Side-chain requirements of a nanobody designed against a DUF7674 protein

The target was a DUF7674 domain-containing protein from Gemmatimonadota: MSSFLESTLLSSCPDLRESWQAHRRSFGPGEEPDDQMLLDAVRRHVLGLLAAGRAAEFSRFARALERLIGEADPILYDLLREGLLRPLARDVREAGVEPSCVAPYLGARTSLAWPKEP

The starting binder was a nanobody, numbered sequentially along its chain: QVQLVESGGGLVQAGGSLRLSCAASGFISSFANMGWYRQAPGKEREFVAAISLGDGRTYYADSVKGRFTISRDNAKNTVYLQMNSLKPEDTAVYYCAVGFGFDPRRPELYAYWGQGTQVTVSS

This is the structural model for those sequences.
């Protein structure tokens, strides 16, 4: 599961791959980053794209995310929702990114999983 | 949003020191990166240094490593660039920037930029 998650997310964010691989090498011998660390890196990269107005690159990520959510078993779904979508939605608001920079690019399944502002 | 004001630039003799400050107005999340970039006449804007506010990790271009130090004031949204052993090649407009990307060295992931402060190093 981690390999599929990693390959899918990194192929949708090609500019992240080099930075992520460099980050992985900073771990000690025998240590591996977990799925949450990958999701944190993706979240920060994607937030950077959104804040800088890189809409086409965000759209590419959003399409891959829609596939992941659509193919996810319940464990992966919860990981994506709680480990990626919820923190990203909070970061988007906190960084002052307008919802119109995000919502139009989300697929139907991603939109349903996206946290609603209470 | 976030507004950035650089200060501390000026004219200095080679071998001298300057300290740049970047004051950010508004709220900056703990996950932000604050960086310094510079642009000399006729050259592309280049990375100088950055600090990740989340973990305090610092990043430097090879050309300034060991001479420049980036730091932050924990009580303020302010980042400093201590520039020692200045060379004429360091002459440039220095820009402060704030972004949220994973890699603080990528200028395309910085959303907010200051107006710049001139640093001139005479021989």
């Amino acid at each position: 599961m981690s390999s599929f998650l990693e390959s899918t997310l990194l192929s949708s964010c090609p500019d992240l791959r080099e930075s992520w691989q460099a980050h992985r090498r900073s771990f000690g011998p025998g240590e591996e980053p977990d799925d949450q660390m990958l999701l944190d890196a993706v979240r920060r990269h994607v937030l950077g794209l959104l804040a800088a107005g890189r809409a086409a690159e965000f759209s590419r990520f959003a399409r891959a995310l829609e596939r992941l959510i659509g193919e996810a078993d319940p464990i992966l779904y919860d990981l994506l929702r709680e480990g990626l979508l919820r923190p990203l939605a909070r970061d988007v608001r906190e960084a002052g990114v307008e919802p119109s920079c995000v919502a139009p690019y989300l697929g139907a399944r991603t939109s349903l999983a996206w946290p609603k502002e209470p | 949003q976030v507004q950035l004001v650089e200060s501390g630039g000026g004219l200095v003799q080679a071998g001298g020191s300057l300290r740049l400050s970047c004051a950010a107005s508004g709220f900056i999340s703990s996950f932000a990166n604050m960086g310094w970039y510079r642009q000399a006449p006729g050259k592309e804007r280049e990375f100088v240094a950055a600090i990740s506010l989340g973990d305090g990790r610092t990043y430097y271009a090879d050309s300034v490593k060991g001479r420049f130090t980036i730091s932050r004031d924990n009580a303020k949204n302010t980042v400093y660039l201590q520039m020692n052993s200045l060379k004429p090649e360091d002459t440039a407009v220095y820009y402060c920037a704030v972004g949220f990307g994973f890699d603080p060295r990528r200028p395309e992931l910085y959303a907010y930029w200051g107006q710049g402060t001139q640093v001139t190093v005479s021989s």

All structures and binding outcomes described here were computational predictions rather than measurements.

Introducing F100->W into the binder's CDR3 was predicted to reduce affinity sharply. The phenylalanine had rested against target residues L47, A51 and A95, whereas the variant could not be placed reliably. This nonpolar patch may have been unable to accommodate the larger indole.

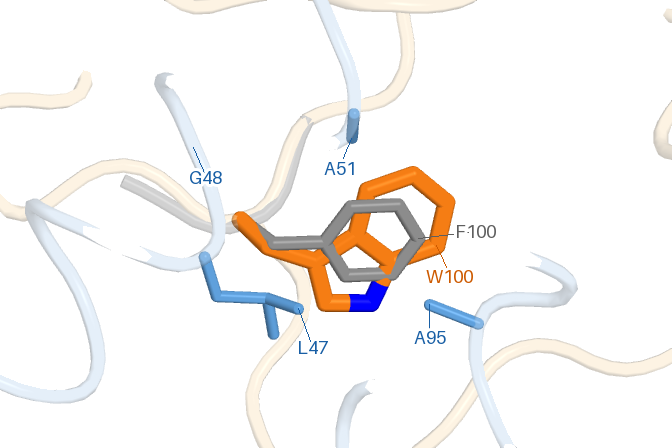
F100->W overlaid on the earlier pose near target L47, A51 and A95, with the old side chain gray, the new one orange and target residues blue. Throughout, dashed lines are the polar contacts of just the one model drawn; a bond that most other predictions lack is treated as absent in the text.

In silico, G101->D in CDR3 greatly lowered affinity. The glycine had only grazed target R44 and G48, and no dependable binding mode emerged with aspartate. Although an acid might have paired with R44, the loop probably needed glycine's small size or backbone freedom.

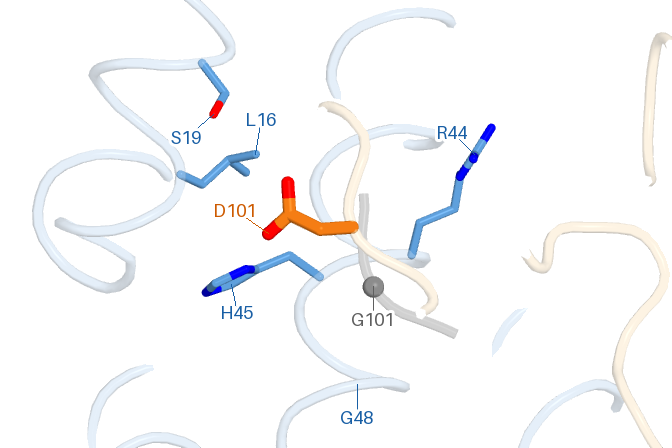
G101->D beside target R44, H45 and G48.

Predicted binding under F102->E was severely impaired. This CDR3 ring had lain among target L16, S19, W20, H23, A41 and H45, and without it the binder's position became uncertain. Glutamate presumably gave up broad nonpolar contact while bringing a charge that was costly to bury.

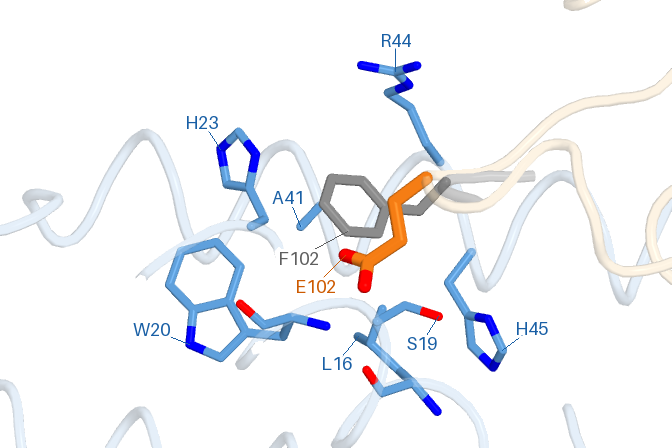
F102->E superimposed on the earlier pose among target L16, W20, H23 and H45.

The S29->F mutant was expected to bind far less tightly than the incumbent, still the starting design. S29, in CDR1, had made only glancing contact with target E94. The variant's placement was unresolved, but a bulky ring plausibly made a poor neighbour for that carboxylate.

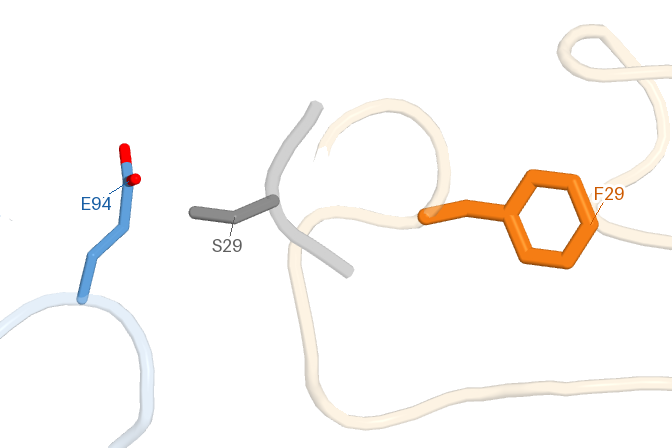
S29->F overlaid on the earlier pose next to target E94.

Introducing A111->L into CDR3 caused a large drop in computed affinity. The alanine had sat against target A51, and the leucine variant found no convincing fit. Such a close approach between two small residues may have left no room for a longer, branched chain.

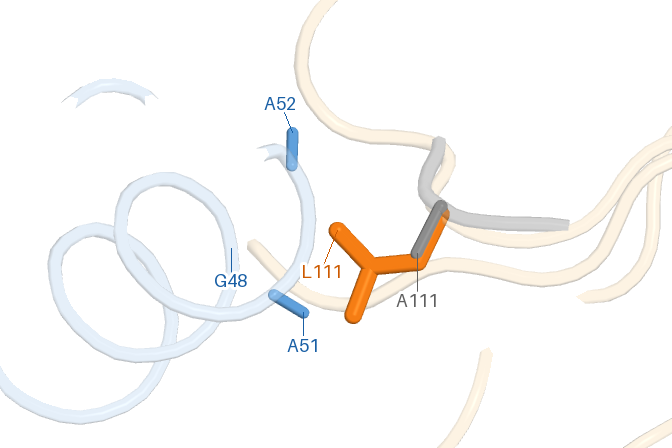
A111->L laid onto the earlier pose beside target G48, A51 and A52.

In silico, S29->Y + R106->S lowered affinity. Binder S29 had skimmed target E94, while R106 in CDR3 had formed a hydrogen bond to the target's D15 backbone and a salt bridge with its E18. The new contacts could not be established, and neither mutation could be blamed individually.

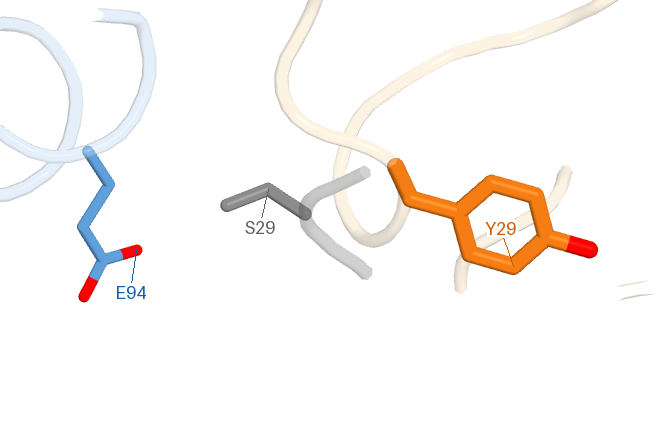
S29->Y near target E94.

Modelled binding under F100->V was much weaker, with no well-defined complex. Valine remained hydrophobic but was probably too short to span target L47, A51 and A95 as the ring had done. Together with the tryptophan result, this suggested a narrow tolerance for size and shape.

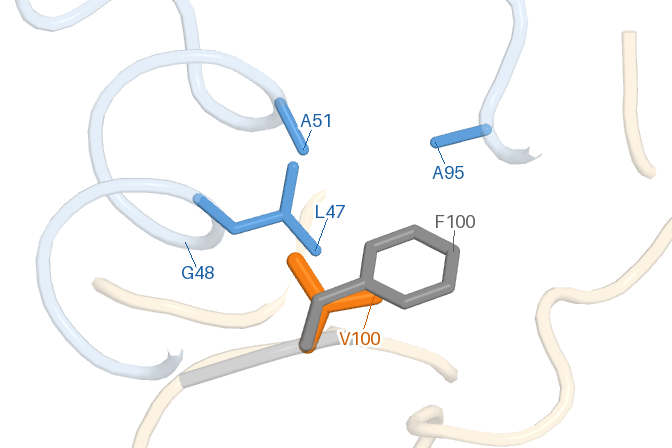
F100->V with target L47, G48, A51 and A95.

The F100->Y + G101->L mutant was predicted to bind far more weakly than the incumbent. It added a hydroxyl to the ring facing target L47, A51 and A95, and bulk where glycine had approached target R44 and G48. Either could have interfered, and the uncertain structure did not distinguish them.

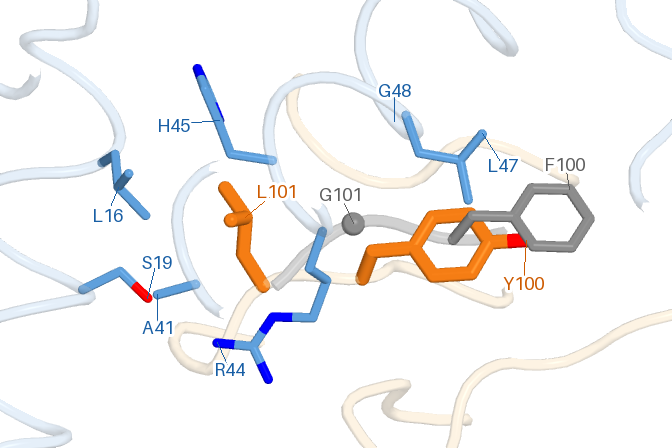
F100->Y + G101->L near target R44, H45, L47 and G48.

Introducing F27->D + E108->D markedly decreased predicted affinity. F27 in CDR1 had brushed target E94, and E108 in CDR3 had leaned on target R54, close to the like charge of target D15. No trustworthy pose remained. Repulsion from E94 and a shorter reach toward R54 were both possible causes.

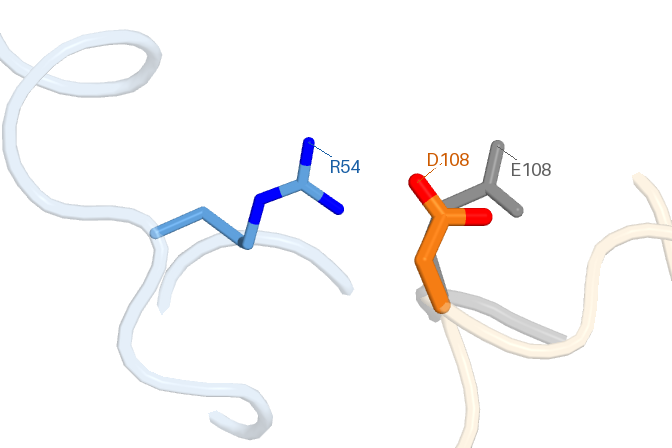
E108->D superimposed on the earlier pose beside target R54.

In silico, R106->M raised affinity, and this variant became the incumbent. Methionine gave up the hydrogen bond to the target's D15 backbone and the salt bridge to its E18, and simply lay against D15. Exposed polar bonds often gain little over contact with water, which may explain why these were dispensable. The new model also showed backbone hydrogen bonds from binder F31, F100 and G101 to target R44, and from binder E108 to target R54, so the gain may have come from better seating of the loops.

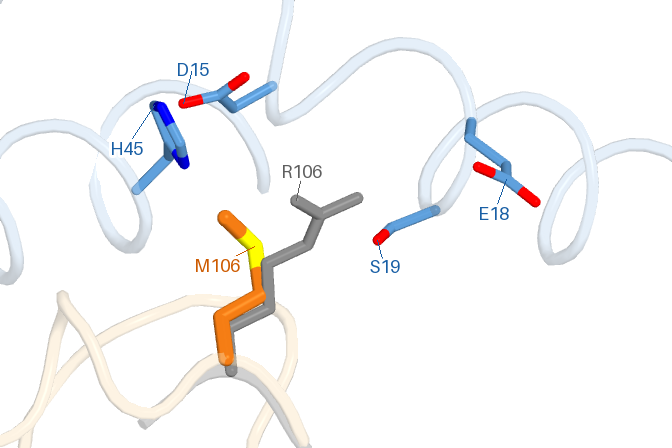
R106->M with target D15, E18, S19 and H45.

With M106 carried forward, predicted binding under F100->N was greatly impaired. Binder F100 had combined its backbone bond to target R44 with ring contacts to target L47, A51 and A95. Asparagine could in principle keep the former, so the lack of a reliable pose more likely reflected lost nonpolar surface.

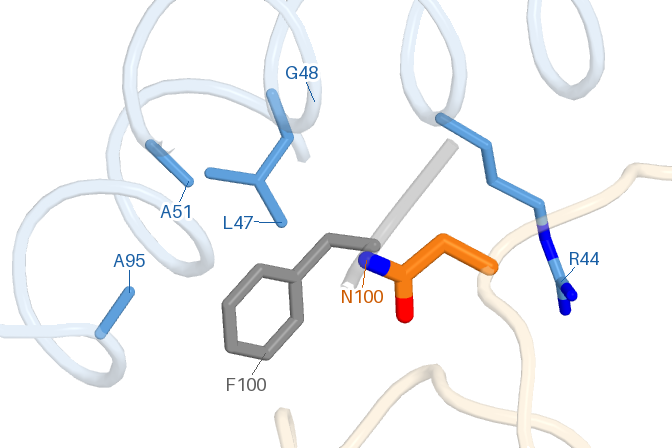
F100->N beside target R44, L47, A51 and A95.

The F102->Q + E108->Q mutant was expected to bind much less tightly than the incumbent, and its orientation was unclear. Neutralizing binder E108 could have eased repulsion from target D15 but also weakened attraction to target R54. Losing the ring beside target W20 and H23 was a likely cost, given F102->E, although this pair did not isolate it.

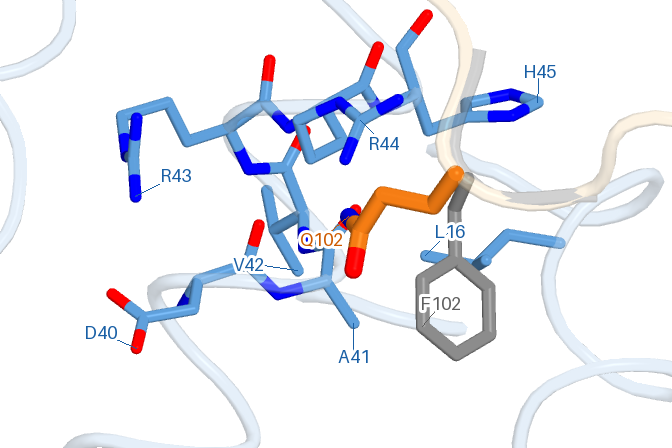
F102->Q overlaid on the earlier pose near target L16, A41, R44 and H45.

Introducing F27->N + F31->Y into CDR1 steeply reduced computed affinity. Binder F27 had lightly touched target E94, while F31 had contacted target D91 and bonded through its backbone to target R44. Both mutations made the loop more polar, but without a credible new pose the contacts did not explain the loss.

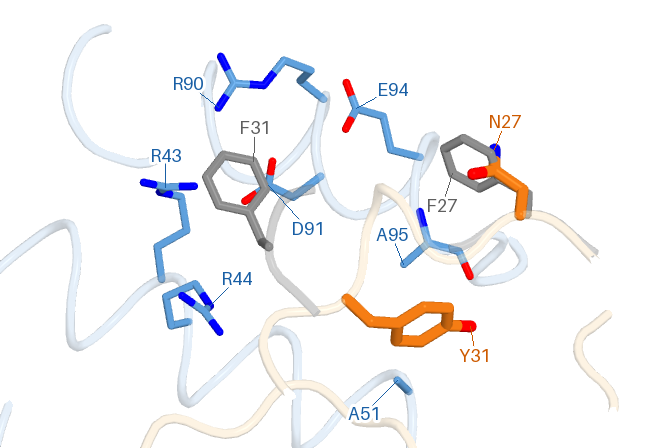
F27->N + F31->Y laid onto the earlier pose near target R44, D91 and E94.

In silico, F31->Y + G101->E lowered affinity drastically. Both original residues had offered backbone hydrogen bonds to target R44, and the variant could not be positioned with confidence. The result agreed with a need for glycine at binder position 101, although the tyrosine may also have contributed.

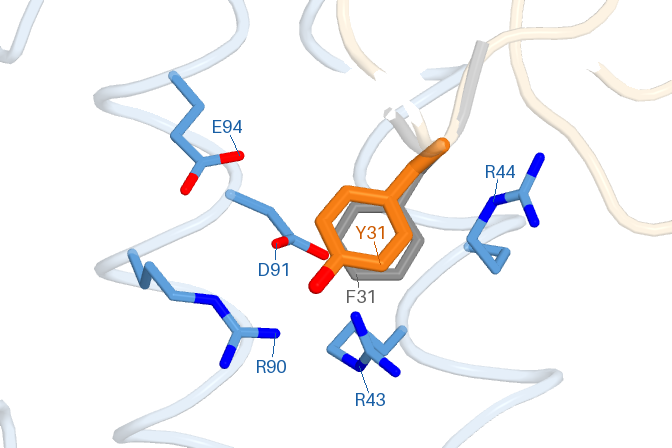
F31->Y superimposed on the earlier pose beside target R44, D91 and E94.

Modelled binding under F100->Q was heavily impaired, and no secure arrangement was found. Glutamine reached further than asparagine, yet its amide apparently could not replace a phenyl ring against target L47, A51 and A95 either.

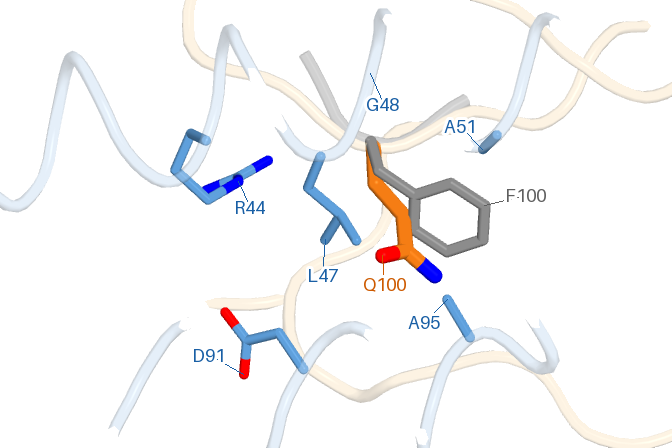
F100->Q overlaid on the earlier pose with target R44, L47, A51 and A95.

The F31->L + F102->W mutant was predicted to bind far more tightly than the incumbent and replaced it. Binder L31 kept the backbone bond to target R44 and the contact with D91, and also reached E94. W102 retained all the phenylalanine's target neighbours (L16, S19, W20, H23, A41 and H45) and added R44. Elsewhere, binder G101 lost its backbone bond to R44, and binder L109 its contact with target G48. The indole plausibly filled its site more completely, but the gain could not be assigned to either mutation alone.

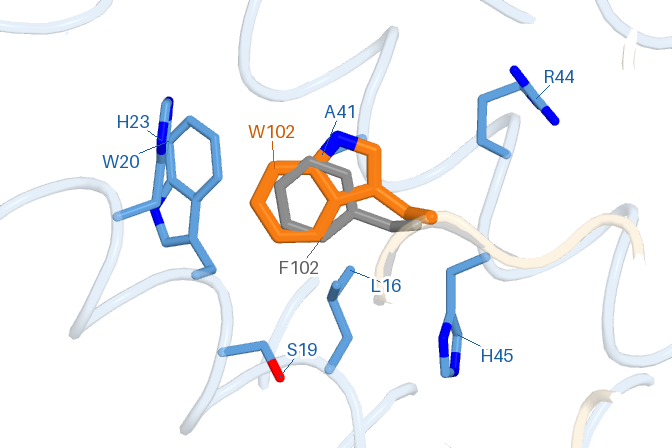
F102->W among target L16, S19, W20, H23, A41, R44 and H45.

Introducing F27->V + G101->R into this new incumbent sharply decreased predicted affinity. Binder F27 had scarcely met target E94, and G101 lay at the edge of target R44 and G48. The variant had no dependable pose. Arginine may have crowded the loop or repelled R44, though the valine's effect was not separable.

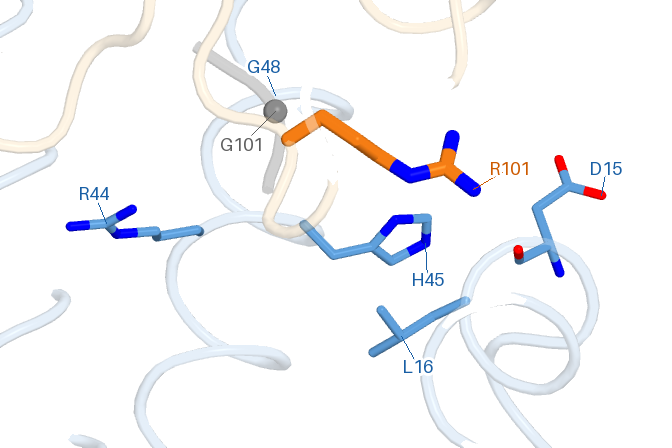
G101->R near target D15, L16, R44, H45 and G48.

In silico, S29->T + L109->I greatly lowered affinity. Threonine preserved the hydrogen bond and close contact that binder S29 by then made with target E94. In CDR3, I109 met target G48 where leucine had met target L49, and binder W102 lost contact with target H45. Branching nearer the backbone may have shifted CDR3, but neither mutation was tested alone.

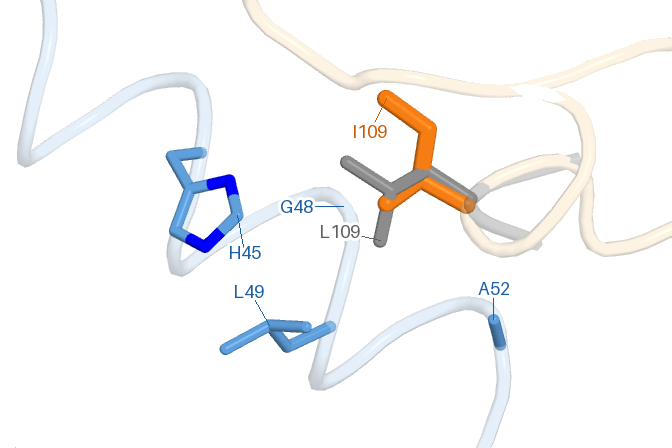
L109->I beside target H45, G48, L49 and A52.

The best design overall carried F31->L + F102->W + R106->M: QVQLVESGGGLVQAGGSLRLSCAASGFISSLANMGWYRQAPGKEREFVAAISLGDGRTYYADSVKGRFTISRDNAKNTVYLQMNSLKPEDTAVYYCAVGFGWDPRMPELYAYWGQGTQVTVSS

It was predicted to bind far better than the starting nanobody, although its interface was modelled with only moderate confidence.

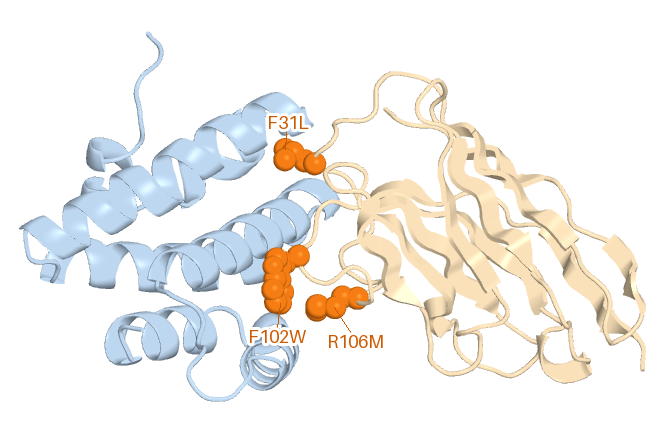
The final complex, with the target pale blue, the binder pale orange and the side chains from F31->L + F102->W + R106->M as orange spheres.

Taken together, the predictions favored an interface carried by two CDR3 aromatics separated by a glycine. Binder position 100 called for phenylalanine against target L47, A51 and A95, since larger, smaller and polar replacements all fared badly. Position 102 called for a large ring among target L16, W20, H23 and H45, and the best result paired tryptophan there with leucine at 31, beside target D91 and E94. At 106, methionine against target D15 and H45 was preferred to a salt-bridging arginine. Support came from backbone hydrogen bonds to target R44 and R54, hydrogen bonds from binder S29 and D103 to target E94 and S19, and contacts from binder L109 and A111 to target L49 and A51, respectively. The predictions argued against polar replacements for either CDR3 anchor, any side chain tried at 101, and bulk at 29 or 111, and even the conservative pair of changes at 29 and 109 was poorly tolerated.